The surface that the binder covered on its target, a HEPN domain-containing protein from the DPANN group, was made up of a helix end, the loop after it and a small part of another helix. It mixed charged and hydrophobic side chains with exposed backbone. The binder, a 67-residue minibinder, faced it with its second and third helices.

Target sequence: MEKKYLNELKFAEEFLEAAKRNLESSLRTSANRLYFAVEKAVISYFYFKNIKIPKNHQKLWELSAEHLGEECYQLLRRLYDLRMQADYGLTSVFTDLNQEILKENLAKAEFFINKVKENELDSARGKRMKEESKAE

Starting binder sequence: QEEVLEELRRQAEEIREQARRNGWPKAKIRRQLYKLFSKAESKVAGDPEMTERLEELARRITRELLQ

Co-folded model of the target and the binder:
């Protein structure tokens, strides 16, 4: 059985790829997938660190600022705004949804997701090396 | 569930009445719709048909209240 954090990271990567595939064909689908890709990566990180997952997305973002930094919080807010435009037709708070803006945010999201993945892999590798060096 | 869509309609009407009564600017109406839609989406998560219906209804509500 796979660990929860690995499962969420897999979903984050799958959603990121869906955002890429849809960037030119369906701006709305791409924006939707991109927000959830980053959300899943945050959830993966929280599972990895044994942090309880808030049910409310605003609380999830605030907690992400504490554990993953202000840049993560701002990324989530901006992606969610694009997603609300895409899914519900709301007016923008930050920037109007367009392909160029999504492309820029896709690059930021990919960088963020890769950093989460590296953190989880590096920590797992370091933990195993510590266990081996304690050999009794 | 159908109850989520009916509740969404009811709460949107409440926002319309509150906005009219209190003279809310469009920015405040938007913030109320933002909260409403994000709450509703949590209730239909994992159901693609309901999610699509939610999105269609939400777009209609947005047009009615913000345009």
């Amino acid at each position: 059985m796979e660990k929860k954090y690995l499962n969420e990271l897999k979903f984050a990567e799958e959603f990121l790829e869906a955002a890429k595939r849809n960037l030119e064909s369906s701006l709305r689908t791409s924006a939707n997938r991109l927000y959830f890709a980053v959300e899943k990566a945050v959830i993966s990180y929280f599972y990895f660190k044994n942090i309880k997952i808030p049910k409310n997305h605003q609380k999830l973002w605030e907690l992400s600022a504490e554990h993953l930094g202000e840049e993560c919080y701002q990324l989530l807010r901006r992606l969610y705004d694009l997603r609300m435009q895409a899914d519900y037709g709301l007016t923008s708070v930050f920037t109007d949804l367009n392909q160029e803006i999504l492309k820029e945010n896709l690059a930021k999201a990919e960088f963020f997701i890769n950093k989460v993945k590296e953190n989880e892999l590096d920590s797992a590798r370091g933990k195993r090396m510590k266990e081996e060096s304690k050999a009794e | 569930q159908e109850e989520v869509l009916e509740e969404l309609r009811r709460q949107a009407e409440e926002i319309r009445e509150q906005a009219r009564r209190n003279g809310w600017p469009k920015a405040k109406i938007r913030r109320q719709l933002y909260k409403l839609f994000s709450k509703a989406e949590s209730k239909v998560a994992g159901d693609p048909e309901m999610t699509e219906r939610l999105e269609e209804l939400a777009r209609r509500i947005t047009r009615e209240l913000l345009q």

Every structure and binding outcome here was computed, and none was measured. Each trial made a mutation in the reference, meaning the best design up to that point, and was judged against it.

## Trial 1: R30I

Arg30, on the binder's second helix, formed a salt bridge with target Asp81, hydrogen-bonded to the backbone of Thr91 and rested against Val93. With R30I, predicted affinity decreased, and the starting design remained the reference. The variant could not be placed reliably on the target. Isoleucine has neither a charge nor a side-chain hydrogen-bond donor, so losing the polar links was the likely cause.

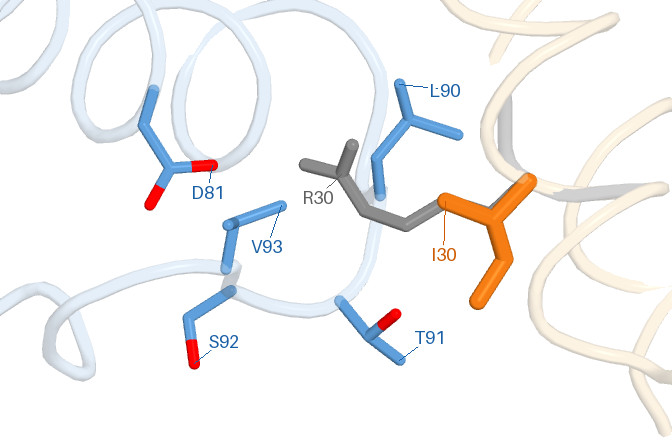
R30I laid onto the earlier design's pose near target Asp81, Thr91 and Val93, with the old side chain gray, the new one orange and target residues blue. In every panel, a dashed line is a polar contact in that particular model; some don't hold up in repeat predictions, and the text doesn't count them.

## Trial 2: Y34V

One turn along the same helix, binder Tyr34 lay against target Tyr80, Met84 and Leu90. Computed binding went up sharply with Y34V, which became the reference. Valine touched only Met84. Binder Arg30 gained contact with Leu90 as Phe37 lost it, and Glu41 came near target Asp87. The tyrosine may have been too bulky to let the helix settle, though the contacts alone did not explain so large a gain.

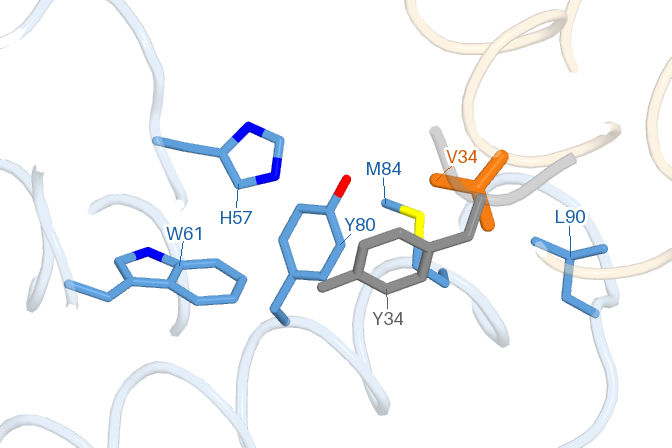
Y34V with target Tyr80, Met84 and Leu90.

## Trial 3: L54F

Leu54, on the binder's third helix, only grazed target Tyr88. The L54F variant was expected to be a weaker binder and was dropped. Phenylalanine made fuller contact with Tyr88, but binder Glu41 and Glu55 both stopped packing against that tyrosine. The added ring seems to have disturbed the fit of its neighbors.

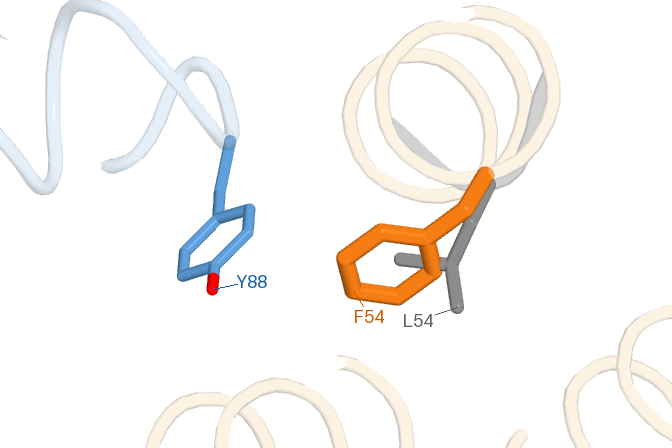
L54F beside target Tyr88.

## Trial 4: R30I

R30I was tried in the Val34 background, where binder Arg30 paired with target Asp81, bonded to the Thr91 backbone and leaned on Leu90. Predicted affinity decreased steeply, so the reference was unchanged. No dependable binding mode emerged. A hydrophobic side chain might suit Leu90, but that apparently could not make up for the arginine's reach and polar bonds.

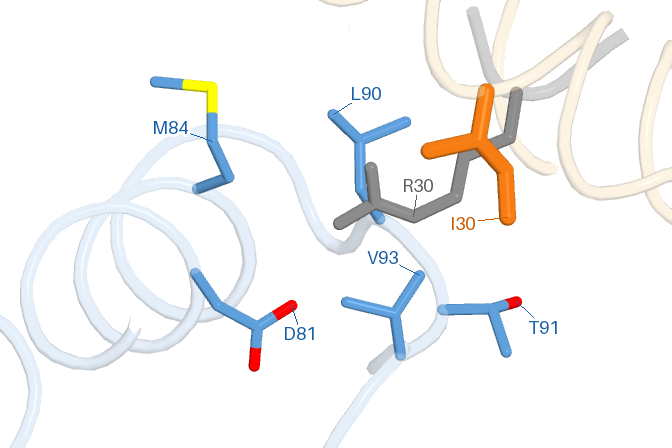
R30I with target Asp81, Leu90 and Thr91.

## Trial 5: E41I

Glu41, on the binder's second helix, made a salt bridge with target Arg83 and both touched and hydrogen-bonded to Tyr88. It also sat near Asp87, another acid. E41I was predicted to diminish binding greatly and was not kept. The position of the variant on the target was uncertain. Removing a charge beside Asp87 was probably worth much less than the bonds to Arg83 and Tyr88.

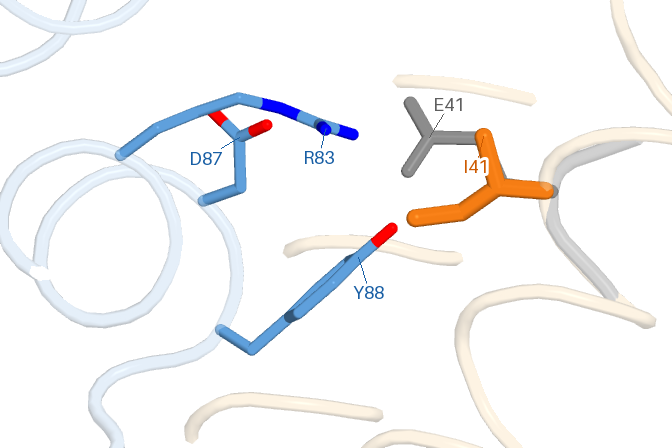
E41I laid onto the earlier design's pose, with target Arg83, Asp87 and Tyr88.

## Trial 6: A58L

The methyl group of Ala58, on the binder's third helix, sat against target Tyr88. Computed binding went down a long way with A58L, and alanine stayed. The model gave no trustworthy arrangement of the complex. Where an alanine already reaches the target there is often little spare room, and leucine probably crowded the tyrosine.

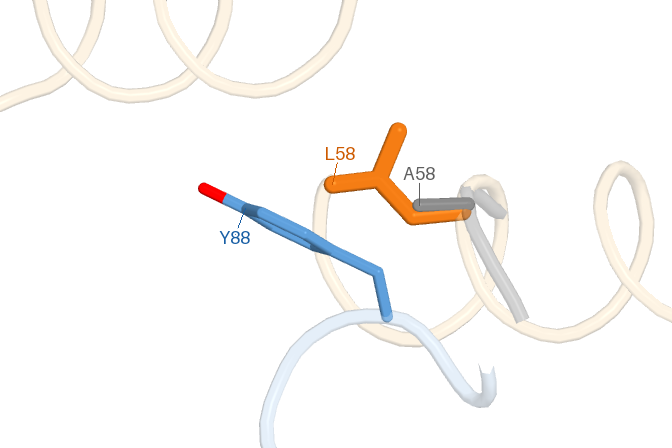
A58L laid onto the earlier design's pose beside target Tyr88.

## Trial 7: L66Q

Leu66, near the binder's C terminus, made only glancing contact with target Leu90. Predicted affinity increased with L66Q, and the reference now carried Y34V + L66Q. Glutamine brushed Gly89, Leu90 and Thr91 without a firm interaction, so the contacts offered little explanation. A polar side chain may simply have been better suited to this edge of the interface, next to the loop's backbone.

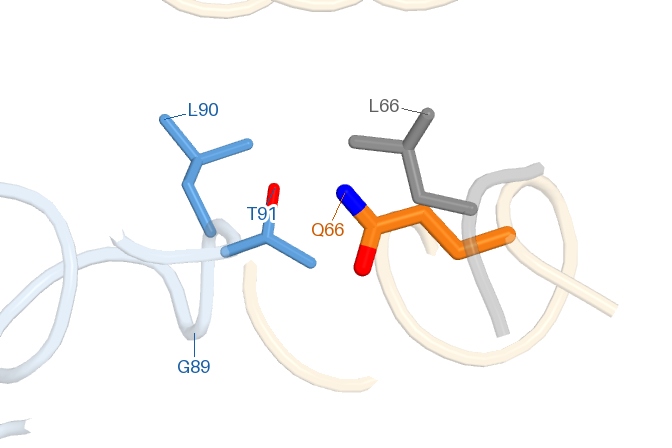
L66Q with target Gly89, Leu90 and Thr91.

## Trial 8: E41F

In this reference, binder Glu41 hydrogen-bonded to target Tyr88 and lay against it, close to Asp87, although the salt bridge to Arg83 was not seen. E41F was expected to be a much weaker binder and was set aside. Its placement on the target was unreliable. Phenylalanine can stack with a tyrosine, but it cannot take over a carboxylate's hydrogen bond, which may have been the important interaction.

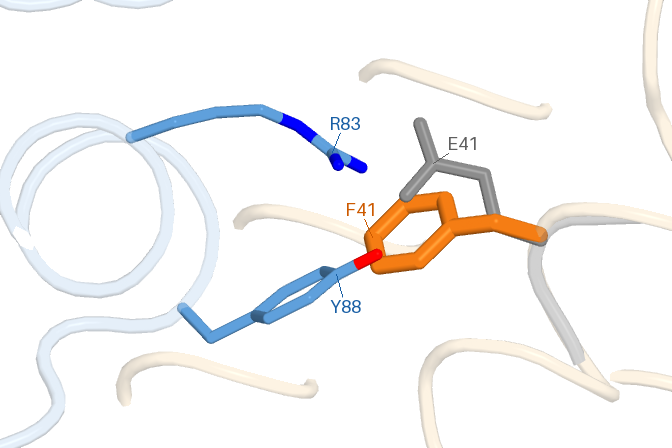
E41F laid onto the earlier design's pose, with target Arg83 and Tyr88.

## Trial 9: E41V

E41V put a small branched side chain in place of the same binder glutamate, the hydrogen-bond partner of target Tyr88. Predicted affinity decreased greatly, and Glu41 was retained. Here too the complex was poorly defined. Valine, isoleucine and phenylalanine differ in size yet fared alike, which pointed to the missing carboxylate more than to bulk.

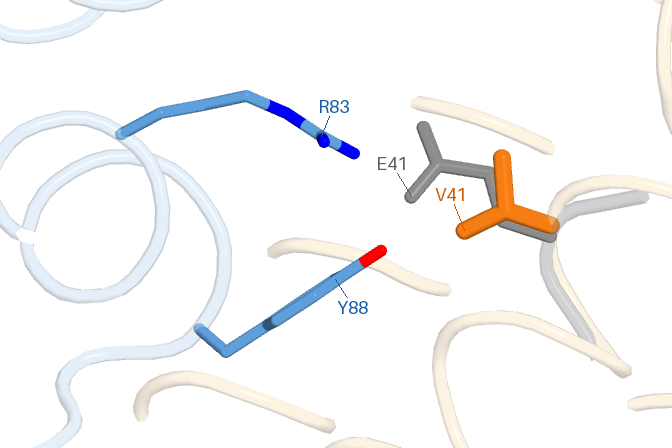
E41V laid onto the earlier design's pose, with target Arg83 and Tyr88.

## Trial 10: F37L

Phe37, on the binder's second helix, pressed against target Tyr88. With F37L, computed binding went down and the reference stood.

Leucine still touched Tyr88. Binder Ser38 gained a hydrogen bond to Tyr80, and Gln66 met Leu90 and bonded to the Thr91 backbone. Binder Glu41 and Glu55 both eased away from Asp87. Most of these shifts looked favorable, so they did not account for the result. A broad aromatic ring may fit Tyr88 better than leucine does.

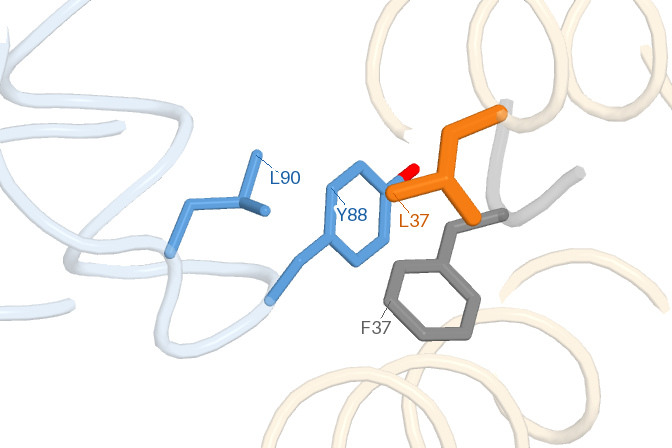
F37L with target Tyr88 and Leu90.

## Trial 11: R30I

R30I was next made in the Y34V + L66Q reference. Binder Arg30 held its salt bridge to target Asp81 and its bond to the Thr91 backbone, and ran alongside Leu90 and Val93. The mutation was predicted to diminish binding severely and was discarded. As before, the variant found no convincing position, suggesting that the interface depended on the arginine in each background tested.

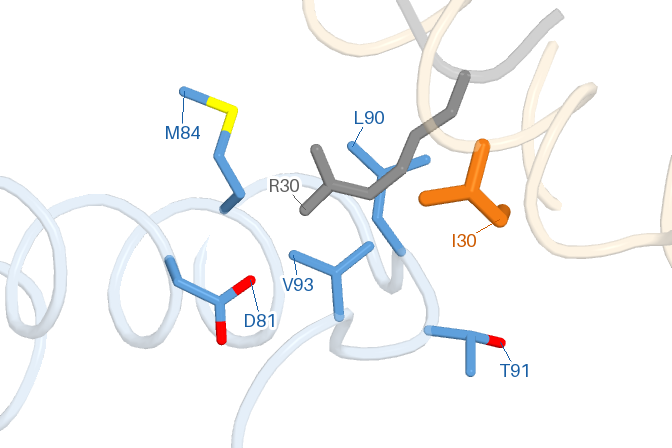
R30I with target Asp81, Leu90, Thr91 and Val93.

## Trial 12: F37H

F37H replaced the binder phenyl ring that lay against target Tyr88 with a smaller, polar ring. The variant was expected to be a far weaker binder, so Phe37 remained. No reliable complex was obtained. Histidine's nitrogens are costly to bury without partners. Together with the milder loss for leucine, this suggested that the position needed hydrophobicity first and benefited from phenylalanine's size and shape as well.

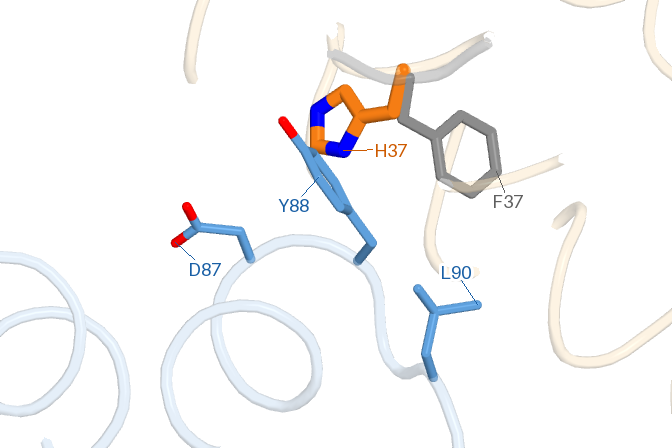
F37H laid onto the earlier design's pose, with target Asp87, Tyr88 and Leu90.

## Trial 13: R59M

Arg59, on the binder's third helix, hydrogen-bonded to the backbone of target Ala86 and Asp87. It also touched Tyr88 and the similarly charged Arg28. Computed binding went down heavily with R59M, which was not carried forward. Methionine lay against Arg28, Tyr88 and Gly89 but made no backbone hydrogen bonds. Their loss probably outweighed any relief of charge repulsion.

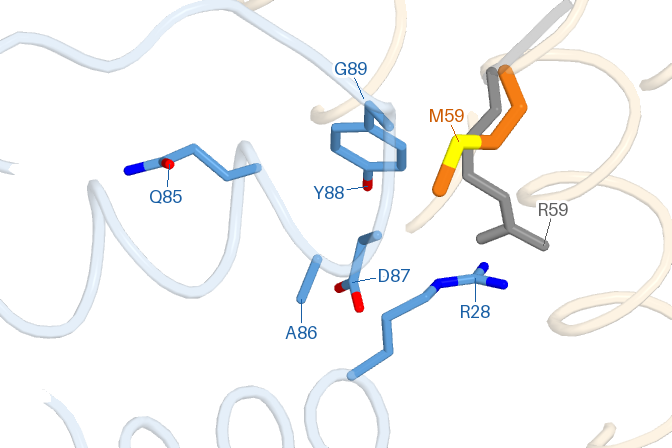
R59M with target Arg28, Ala86, Asp87, Tyr88 and Gly89.

## Trial 14: R59H

R59H exchanged the same binder arginine, which bonded to the target's Ala86 and Asp87 backbone, for histidine. Predicted affinity was essentially unchanged, and the reference kept Arg59. Histidine preserved those hydrogen bonds and touched Arg28, Asp87, Tyr88 and Gly89, while binder Gln66 gained a bond to the Thr91 backbone. Since histidine is usually neutral, the contrast with methionine implied that hydrogen bonding mattered more here than positive charge.

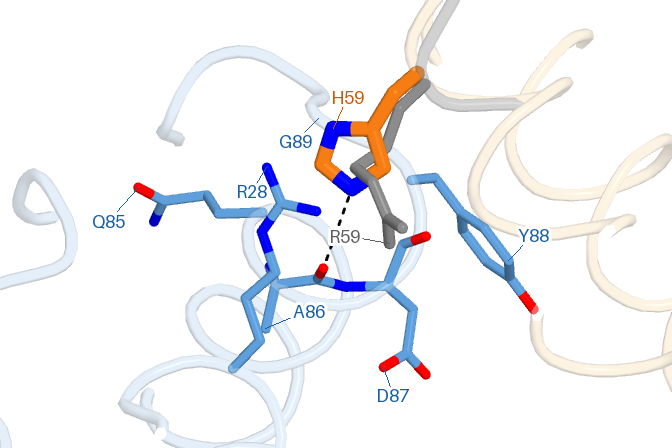
R59H with target Arg28, Ala86, Asp87, Tyr88 and Gly89.

## Trial 15: E55K

Glu55, on the binder's third helix, touched target Tyr88 and Asp87, which placed like charges side by side. E55K was predicted to boost binding, and the reference became Y34V + E55K + L66Q. Lysine stayed against Asp87 and formed a salt bridge with it. Packing against Tyr88 was lost at both binder positions 55 and 41, but turning repulsion into attraction appears to have more than covered that cost.

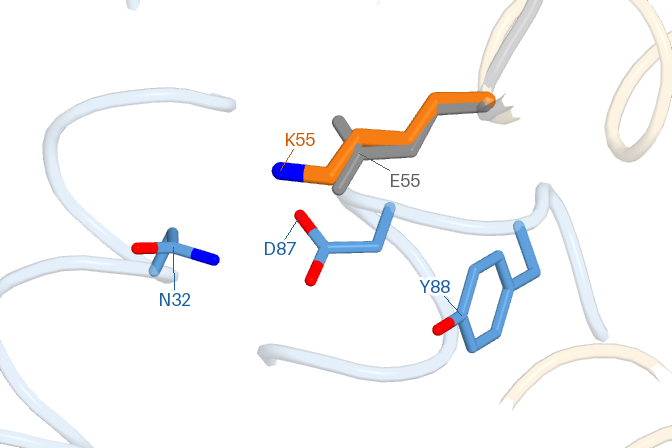
E55K with target Asn32, Asp87 and Tyr88.

## Trial 16: K55R

K55R kept the positive charge of binder Lys55, the salt-bridge partner of target Asp87, while changing its shape. Computed binding held about level, and lysine was retained. Arginine also paired with Asp87 and regained contact with Tyr88, but it came near the positive charge of target Arg83. These effects may have offset each other, with either basic residue meeting the main need.

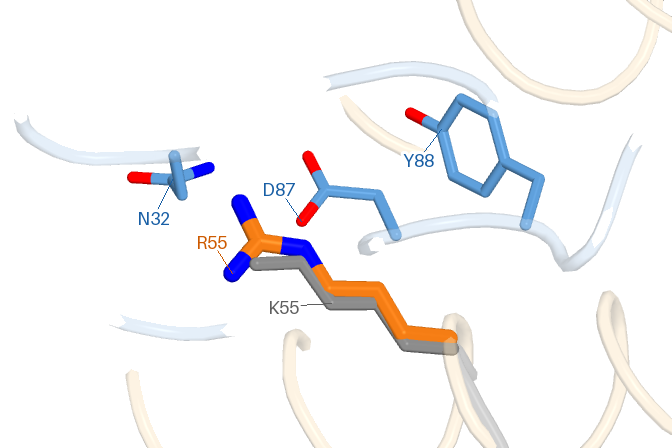
K55R with target Asn32, Asp87 and Tyr88.

## Trial 17: Q32E

Gln32, on the binder's second helix, had no lasting contact with the target. Q32E left predicted affinity much the same and was not adopted. Glutamate made no persistent contact either, so the added charge was presumably too far from the interface to matter.

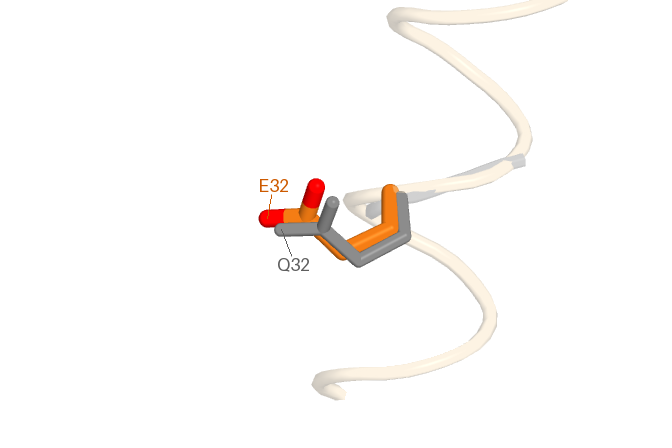
Q32E, with no target residue close enough to be drawn.

## Trial 18: E41F

E41F was revisited with Lys55 present. Binder Glu41 now had both the salt bridge to target Arg83 and the hydrogen bond to Tyr88, and was still near Asp87. Predicted affinity decreased sharply, leaving the reference as it was. The variant again lacked a well-defined position on the target. The new charge pair at Asp87 evidently did not make the glutamate's polar bonds dispensable.

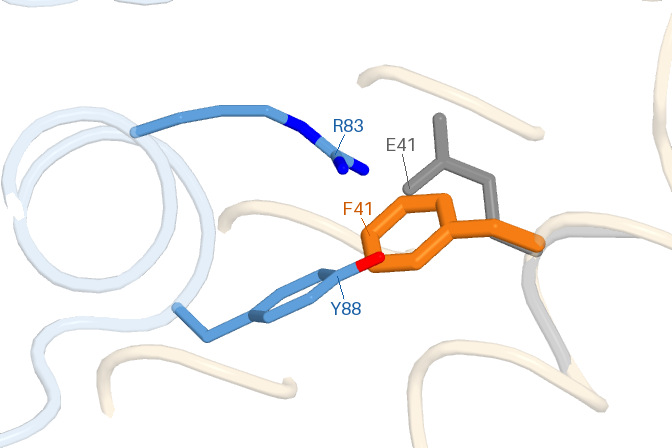
E41F laid onto the earlier design's pose, with target Arg83 and Tyr88.

## Trial 19: T62Y

Thr62, on the binder's third helix, hydrogen-bonded to the backbone of target Tyr88 and nestled against Gly89 and Leu90. T62Y was expected to be a much weaker binder, and threonine was kept. Tyrosine still touched Gly89 and Leu90 and reached on to contact and hydrogen-bond with Thr91. However, the bond to the Tyr88 backbone disappeared, and binder Leu33 lost contact with Leu90. The large ring probably spoiled a close fit against the loop.

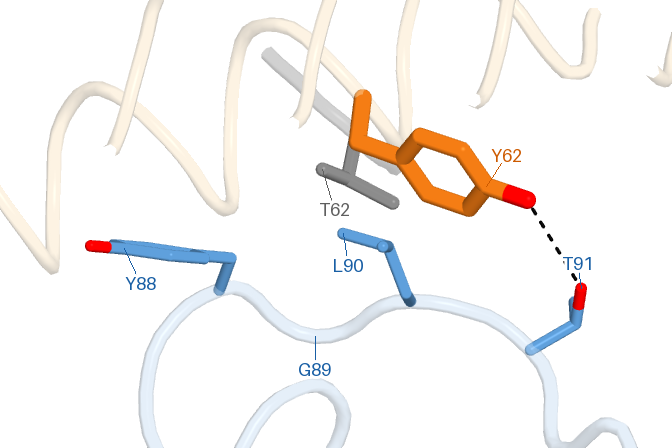
T62Y with target Tyr88, Gly89, Leu90 and Thr91.

## The resulting design

The best design overall was Y34V + E55K + L66Q. It was expected to be a much stronger binder than the starting design, and its interface was modelled with confidence. Y34V gave the largest predicted step.

Final binder sequence: QEEVLEELRRQAEEIREQARRNGWPKAKIRRQLVKLFSKAESKVAGDPEMTERLKELARRITRELQQ

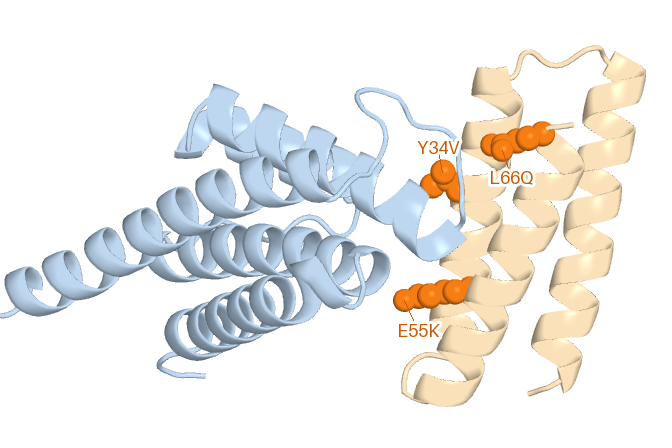
The whole final complex, with the target pale blue, the binder pale orange and the side chains that differ from the start shown as orange spheres.

## What the target wants

The predictions favored a close fit around target Tyr88, flanked by polar anchors. On the binder's second helix, those anchors were Arg30, which reached Asp81 and the Thr91 backbone, and Glu41, which engaged Arg83 and Tyr88. Only hydrophobic replacements were tried at these positions, and all lowered predicted affinity. Between them, position 37 did best with phenylalanine against Tyr88, and position 34 preferred valine to tyrosine beside Met84. Binder Leu33, never varied, covered Leu90.

On the third helix, the predictions favored a positive charge at position 55, either lysine or arginine, opposite target Asp87. Position 59 called for a side chain able to hydrogen-bond to the Ala86 and Asp87 backbone, as arginine and histidine did. Small residues suited positions 58 and 62, with alanine against the Tyr88 side chain and threonine bonding to its backbone. At the edge, position 66 did better with glutamine than with leucine.

The changes to avoid, by these predictions, were trading a polar anchor for a hydrophobic side chain, putting an acid at position 55 or a polar ring at 37, and adding bulk at 54, 58 or 62. More contact with the target did not in itself raise computed binding.